Mutations in a minibinder against an Algoriphagus response regulator receiver domain-containing protein

The target was a response regulator receiver domain-containing protein from Algoriphagus.

Target sequence: MKTYTFLLIEDNEGDVLLMSEALEESGIPFRLIGLQTGQEAIDKINQFDQSELPDLVILDINLPVKNGFEVMREIRNNPKTAALPVMILSTSSNQEDRRKAGQFQPKLFYTKPSDFGEFPALVEAIVSILPKELEK

Starting binder sequence: MRVIQGPNQIGRVESPDGEYVVFLIRDPDDPERPWRAEIFRWDPERDRYVKIESRLFDAATLAEAKREARRWIERQ

All structures and binding effects described here were predicted computationally, and none was measured.

Design 1 changed binder E to V at position 14 and F to Q at position 23, and came out far behind the starting binder in the prediction. E14 had rested against target F116, and F23 against target L17, L18 and E21. No reliable complex was obtained, perhaps because polar glutamine suited the leucine patch poorly. The starting binder remained the current lead.

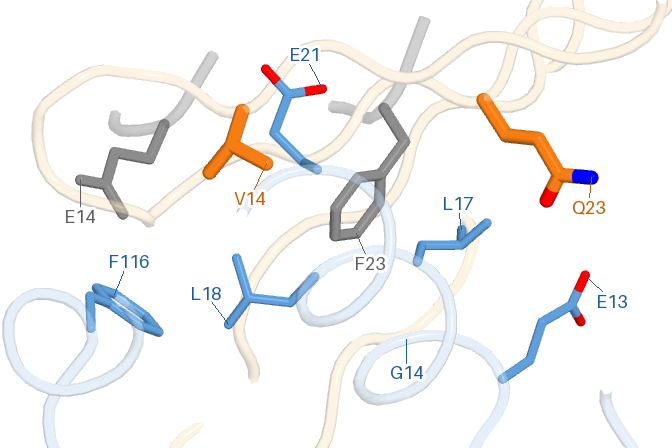
E to V at position 14 and F to Q at position 23, with old side chains gray, new ones orange, and target residues including L17, L18 and F116 blue. In every panel, a dashed line is a polar contact in that particular model; the text counts only contacts that most of the models share.

Design 2, V to L at position 3 and Q to R at position 5, scored far below the current lead. Both original residues, on the binder's first strand, had touched target R31. The variant could not be placed with confidence, although repulsion between the arginines was a plausible cause.

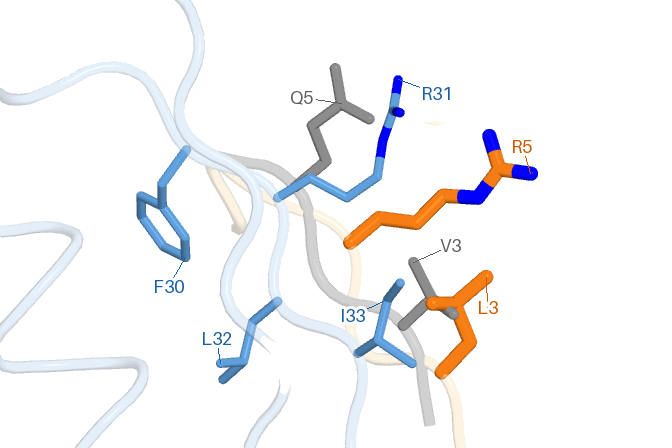
V to L at position 3 and Q to R at position 5, beside target F30 through I33.

In design 3, I to A at position 10 and E to L at position 38 lowered predicted affinity. Binder I10 had covered target L17, S20, E21 and E24, while E38 had touched target L17 near the like-charged E13. The new binding mode was uncertain, but losing isoleucine's bulk may have outweighed any relief of repulsion.

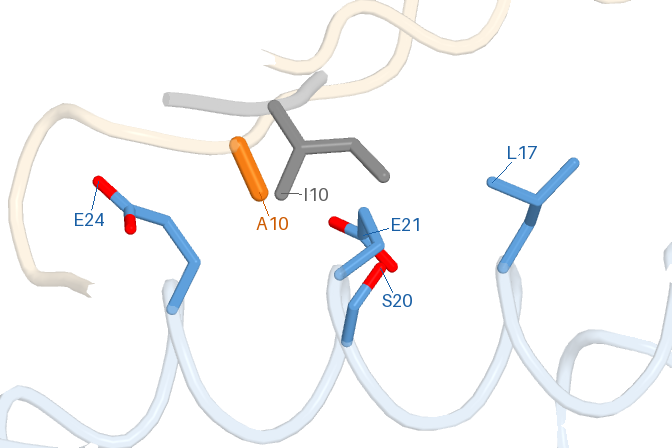
I to A at position 10, with target L17, S20, E21 and E24.

Design 4 combined G to F at position 6 with Q to H at position 9 and was computed to be unfavorable. Binder G6 had made a backbone hydrogen bond with target F30, and Q9 had grazed target E24. No dependable arrangement emerged; the loop may have needed glycine's flexibility.

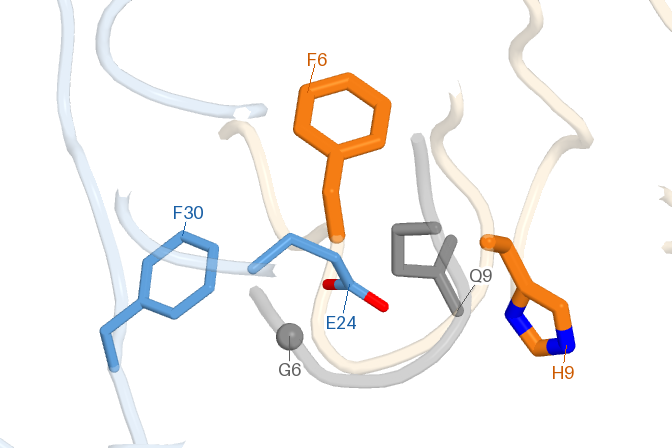
G to F at position 6 and Q to H at position 9, overlaid on the earlier pose near target E24 and F30.

Design 5 combined F to V at position 23 with Y to A at position 49 and was computed to be favorable. Binder V23 only brushed the target leucines that F23 had covered. A49 kept tyrosine's contact with target F116, reached G14 and formed a backbone hydrogen bond to N12. Binder R12 also gained a hydrogen bond to the target F116 backbone. The smaller side chains may have let the sheet settle closer. This design became the current lead.

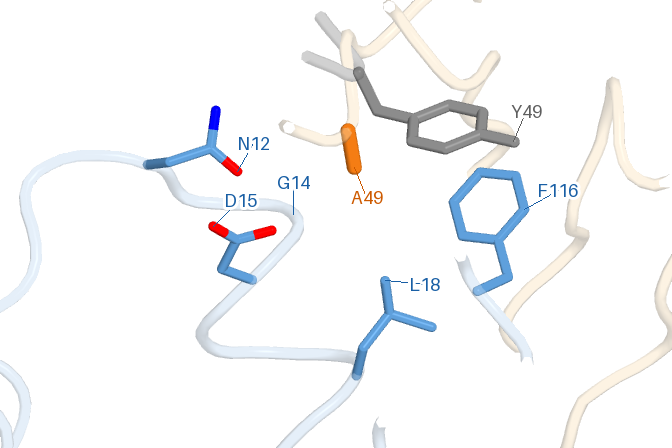
Y to A at position 49, with target N12, G14 and F116.

With E to D at position 38 and F to Y at position 40, design 6 showed a large rise in predicted affinity. The shorter binder D38 left target L17 but stayed near E13. Y40 touched target G14, L17 and F116, as phenylalanine had, while binder R2 and I10 regained target L17 and binder I4 regained target F30. These contacts did not readily explain so large a gain. Both mutations were carried forward.

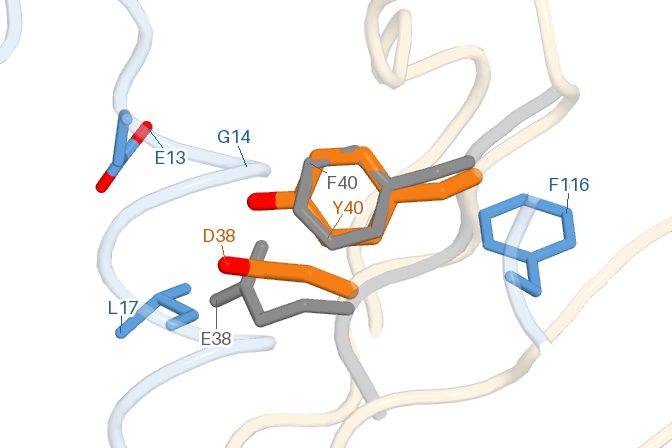
E to D at position 38 and F to Y at position 40, with target E13, G14, L17 and F116.

Design 7, Q to N at position 9 and R to D at position 36, scored above the current lead and replaced it. Neither new residue held a steady target contact, so a glancing contact with target E24 and binder R36's salt bridge to target E13 were lost. Binder I25 took over from R2 against target L17. The contacts left the improvement unexplained.

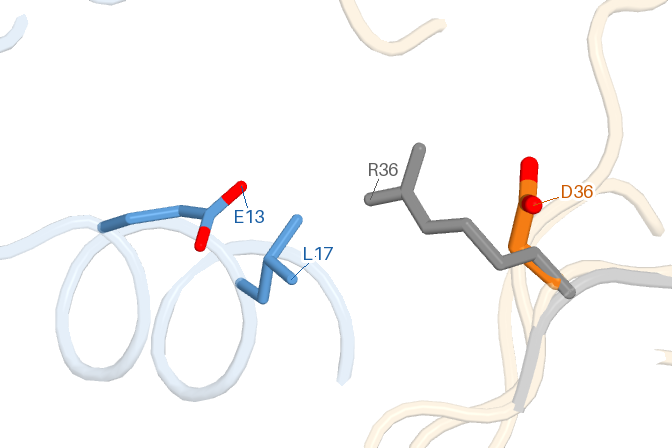
R to D at position 36, with target E13 and L17.

Design 8 introduced I to H at position 4 and Y to F at position 40 and came out behind in the prediction. Binder H4 kept the backbone hydrogen bond with target L32 but packed against that residue instead of F30. F40 retained tyrosine's contacts, yet binder I10, V23 and I25 all lost target L17. Poorer burial of that leucine may have been the cost, and design 7 remained the current lead.

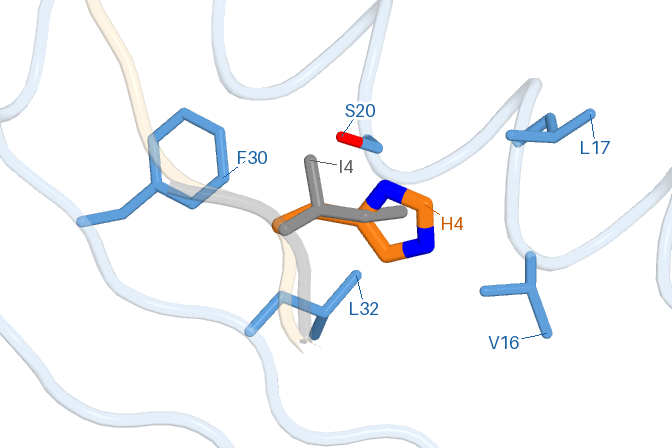
I to H at position 4, with target S20, F30 and L32.

Predicted affinity fell sharply in design 9, which carried R to E at position 41 and K to L at position 51. Binder R41 had skimmed target F116, and K51 had formed a salt bridge with target E13; neither replacement engaged the target. Bridges from binder R48 to target E10 and binder K66 to target E25 also disappeared, suggesting that this acidic surface favored well-placed positive charges.

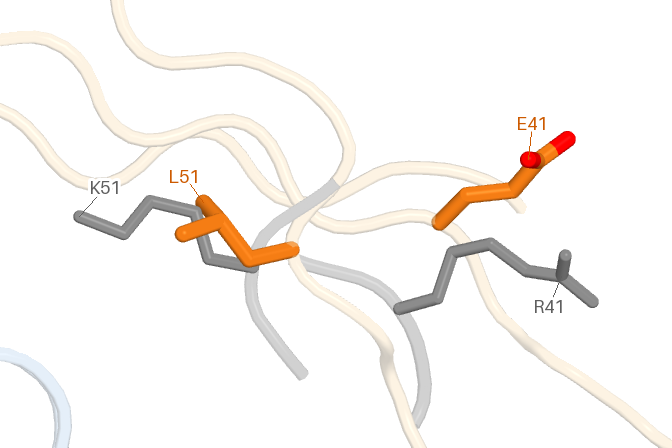
R to E at position 41 and K to L at position 51, with the old binder overlaid on the new pose.

Design 10, Y to Q at position 40 and W to I at position 42, was predicted to be strongly deleterious. In the current lead, Y40 spanned target G14, L17 and F116, while W42 lay along target P113 through F116 and F119 and hydrogen-bonded to the S114 backbone. The variant had no well-defined placement, plausibly because both broad aromatic surfaces were gone.

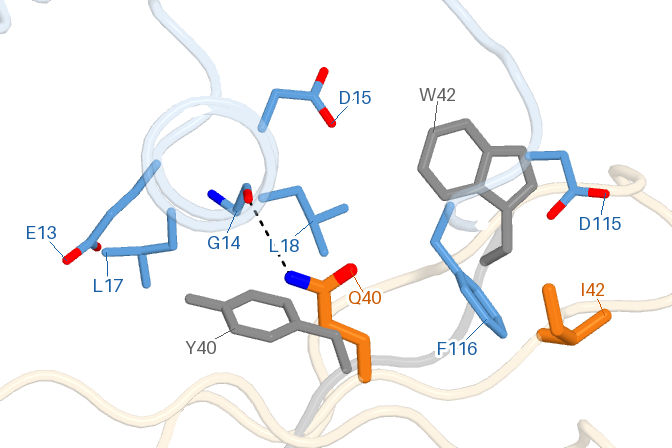
Y to Q at position 40 and W to I at position 42, with target G14, L17, D115 and F116.

Design 11 paired Y to F at position 40 with A to K at position 49 and scored far below the current lead. Binder F40 lost target F116. K49 gained a salt bridge with target D15 and touched L18 and F116, but gave up alanine's backbone hydrogen bonds to target N12 and D15. Binder W42 also lost its bond to target S114. The long lysine may have wedged the backbones apart.

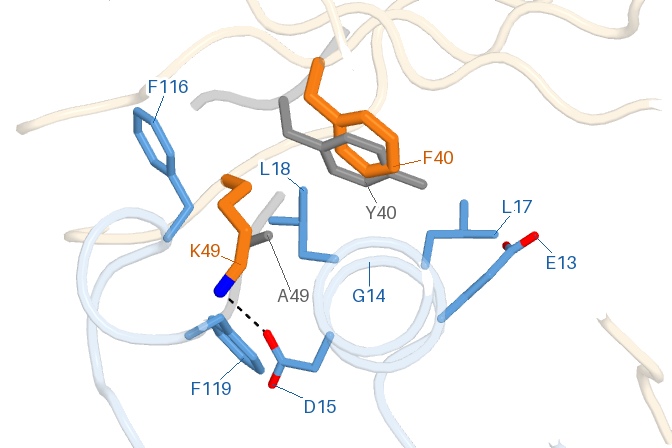
Y to F at position 40 and A to K at position 49, with target G14, D15, L18 and F116.

In design 12, R to K at position 2 and R to Y at position 48 were computed to be highly unfavorable. Binder K2 preserved the salt bridge to target E13 and the backbone bond to G34. Y48 still touched target N12 but lacked arginine's bridges to E10 and D11, making it the likelier cause.

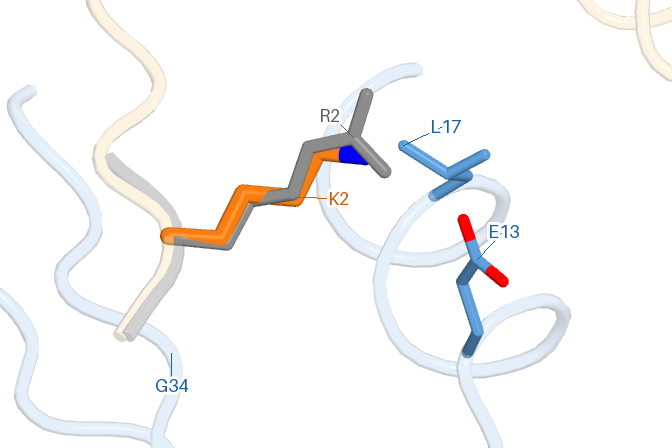
R to K at position 2, with target E13, L17 and G34.

Design 13 changed I to F at position 4 and W to R at position 42, and predicted affinity dropped steeply. The complex could not be modelled reliably. Phenylalanine may have crowded the site that binder I4 filled beside target S20 and F30, and arginine probably could not reproduce tryptophan's fit around target F116.

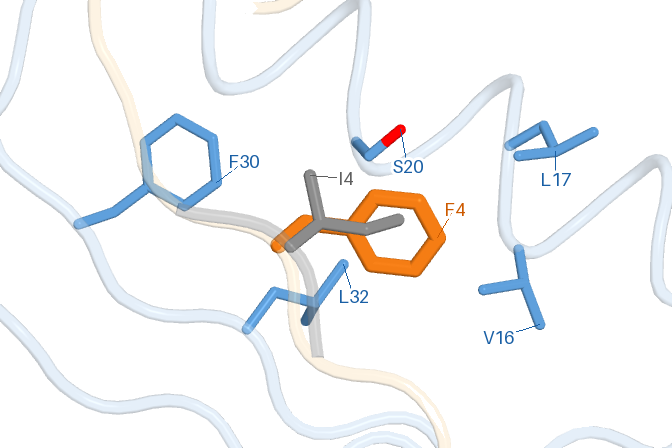
I to F at position 4, with target S20, F30 and L32.

Design 14, R to K at position 12 and A to T at position 49, came out far behind in the prediction. Binder K12 kept the salt bridge with target E21 but lost the hydrogen bond to the F116 backbone. T49 touched target F116 instead of N12, G14 and D15, and binder Y40 lost target L17 and F116. Even threonine may have been too bulky here.

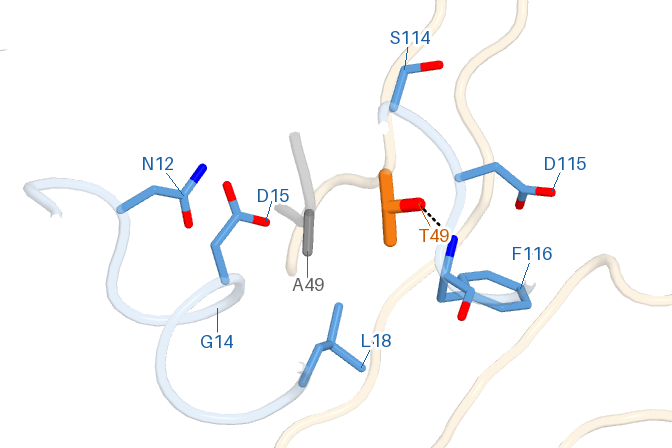
A to T at position 49, with target N12, G14, D15 and F116.

R to I at position 48 and K to R at position 51, in design 15, were predicted to be severely deleterious. The original residues had bridged to target E10 and D11, and to E13, respectively. No trustworthy binding mode was found. Position 51 stayed positive, so the charge lost at position 48 seemed the more probable cause.

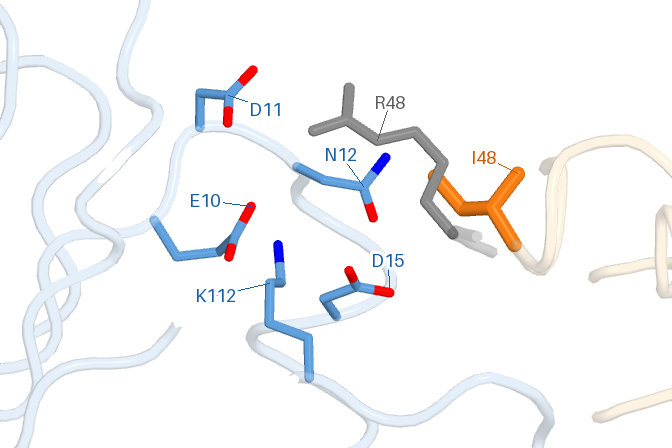
R to I at position 48, overlaid on the earlier pose near target E10, D11, N12 and K112.

Design 16 carried E to M at position 19 and R to Y at position 41 and was predicted to be neutral. Both binder positions only grazed target F116 before and after, consistent with a tolerant rim. Neither mutation was kept.

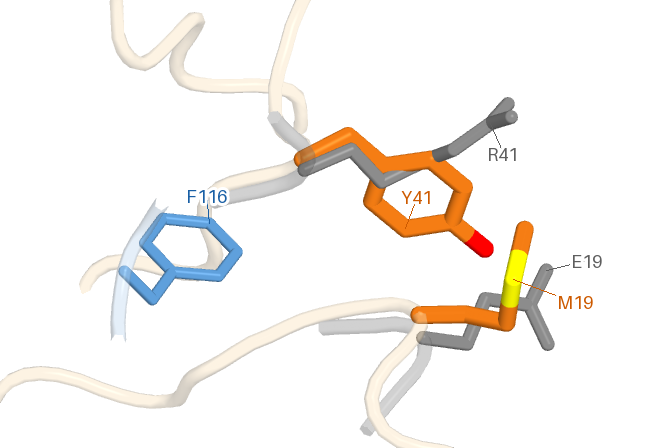
E to M at position 19 and R to Y at position 41, with target F116.

Design 17, R to N at position 2 and I to Y at position 4, scored far below the current lead. The backbone bonds to target G34 and L32 survived, but binder N2 lost the salt bridge to target E13. Y4 exchanged target F30 for V16, L17 and L32, while binder I25 lost target L17. The added packing apparently did not offset these losses.

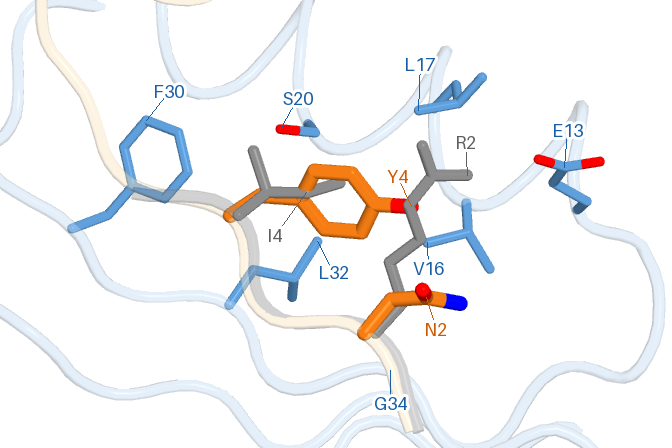
R to N at position 2 and I to Y at position 4, with target E13, L17, F30 and L32.

In design 18, I to D at position 4 and A to K at position 49 greatly lowered predicted affinity. The binder's placement was unresolved. Aspartate would have put a charge where isoleucine met target F30, and lysine may have blocked the close approach alanine allowed to target N12, G14 and D15.

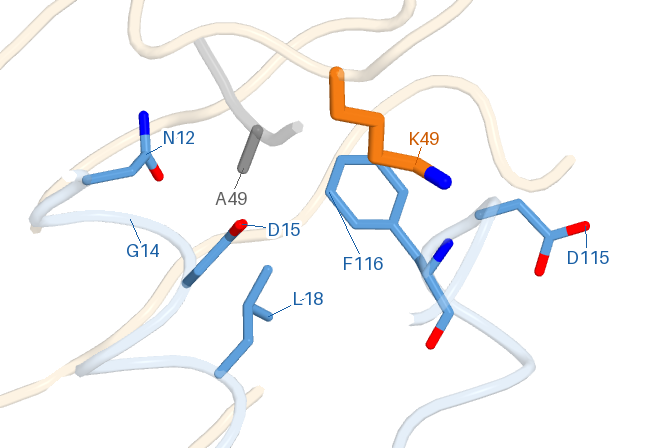
A to K at position 49, overlaid on the earlier pose near target N12, G14 and D15.

Design 7 was the best overall, with a confidently modelled interface and a predicted affinity far above that of the starting binder. Its mutations left N9, V23, D36, D38, Y40 and A49 in the binder.

Final binder sequence: MRVIQGPNNIGRVESPDGEYVVVLIRDPDDPERPWDADIYRWDPERDRAVKIESRLFDAATLAEAKREARRWIERQ

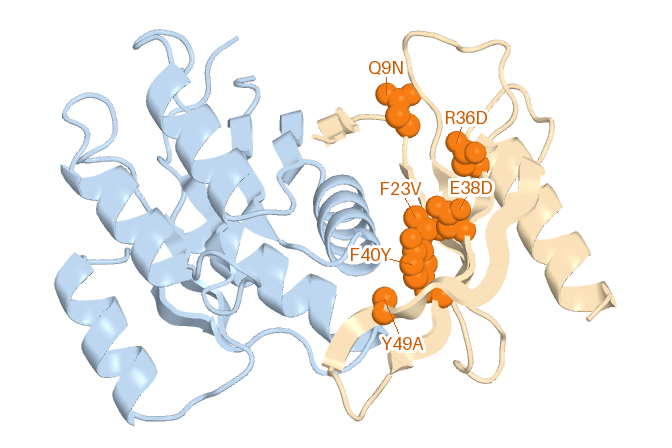
The whole final complex, with the target pale blue, the binder pale orange and side chains that differ from the start as orange spheres.

Because mutations came in pairs, the preferences of single positions remained inferences. The predictions favored a binder whose first strand paired with the backbone of target F30, L32 and G34, with isoleucine at position 4 and glycine at position 6. They favored aliphatic binder residues at positions 10, 23 and 25 over target L17, tyrosine at 40 and tryptophan at 42 around target F116, and a small residue at 49 beside target G14. The preferred positive charges were binder R2 and K51 facing target E13, binder R12 facing target E21, and binder R48 facing target E10 and D11, whereas binder R36 was dispensable. The predictions disfavored designs that removed those preferred charges, enlarged position 49, put a ring or an acid at position 4, or gave up the aromatic side chains at positions 40 and 42.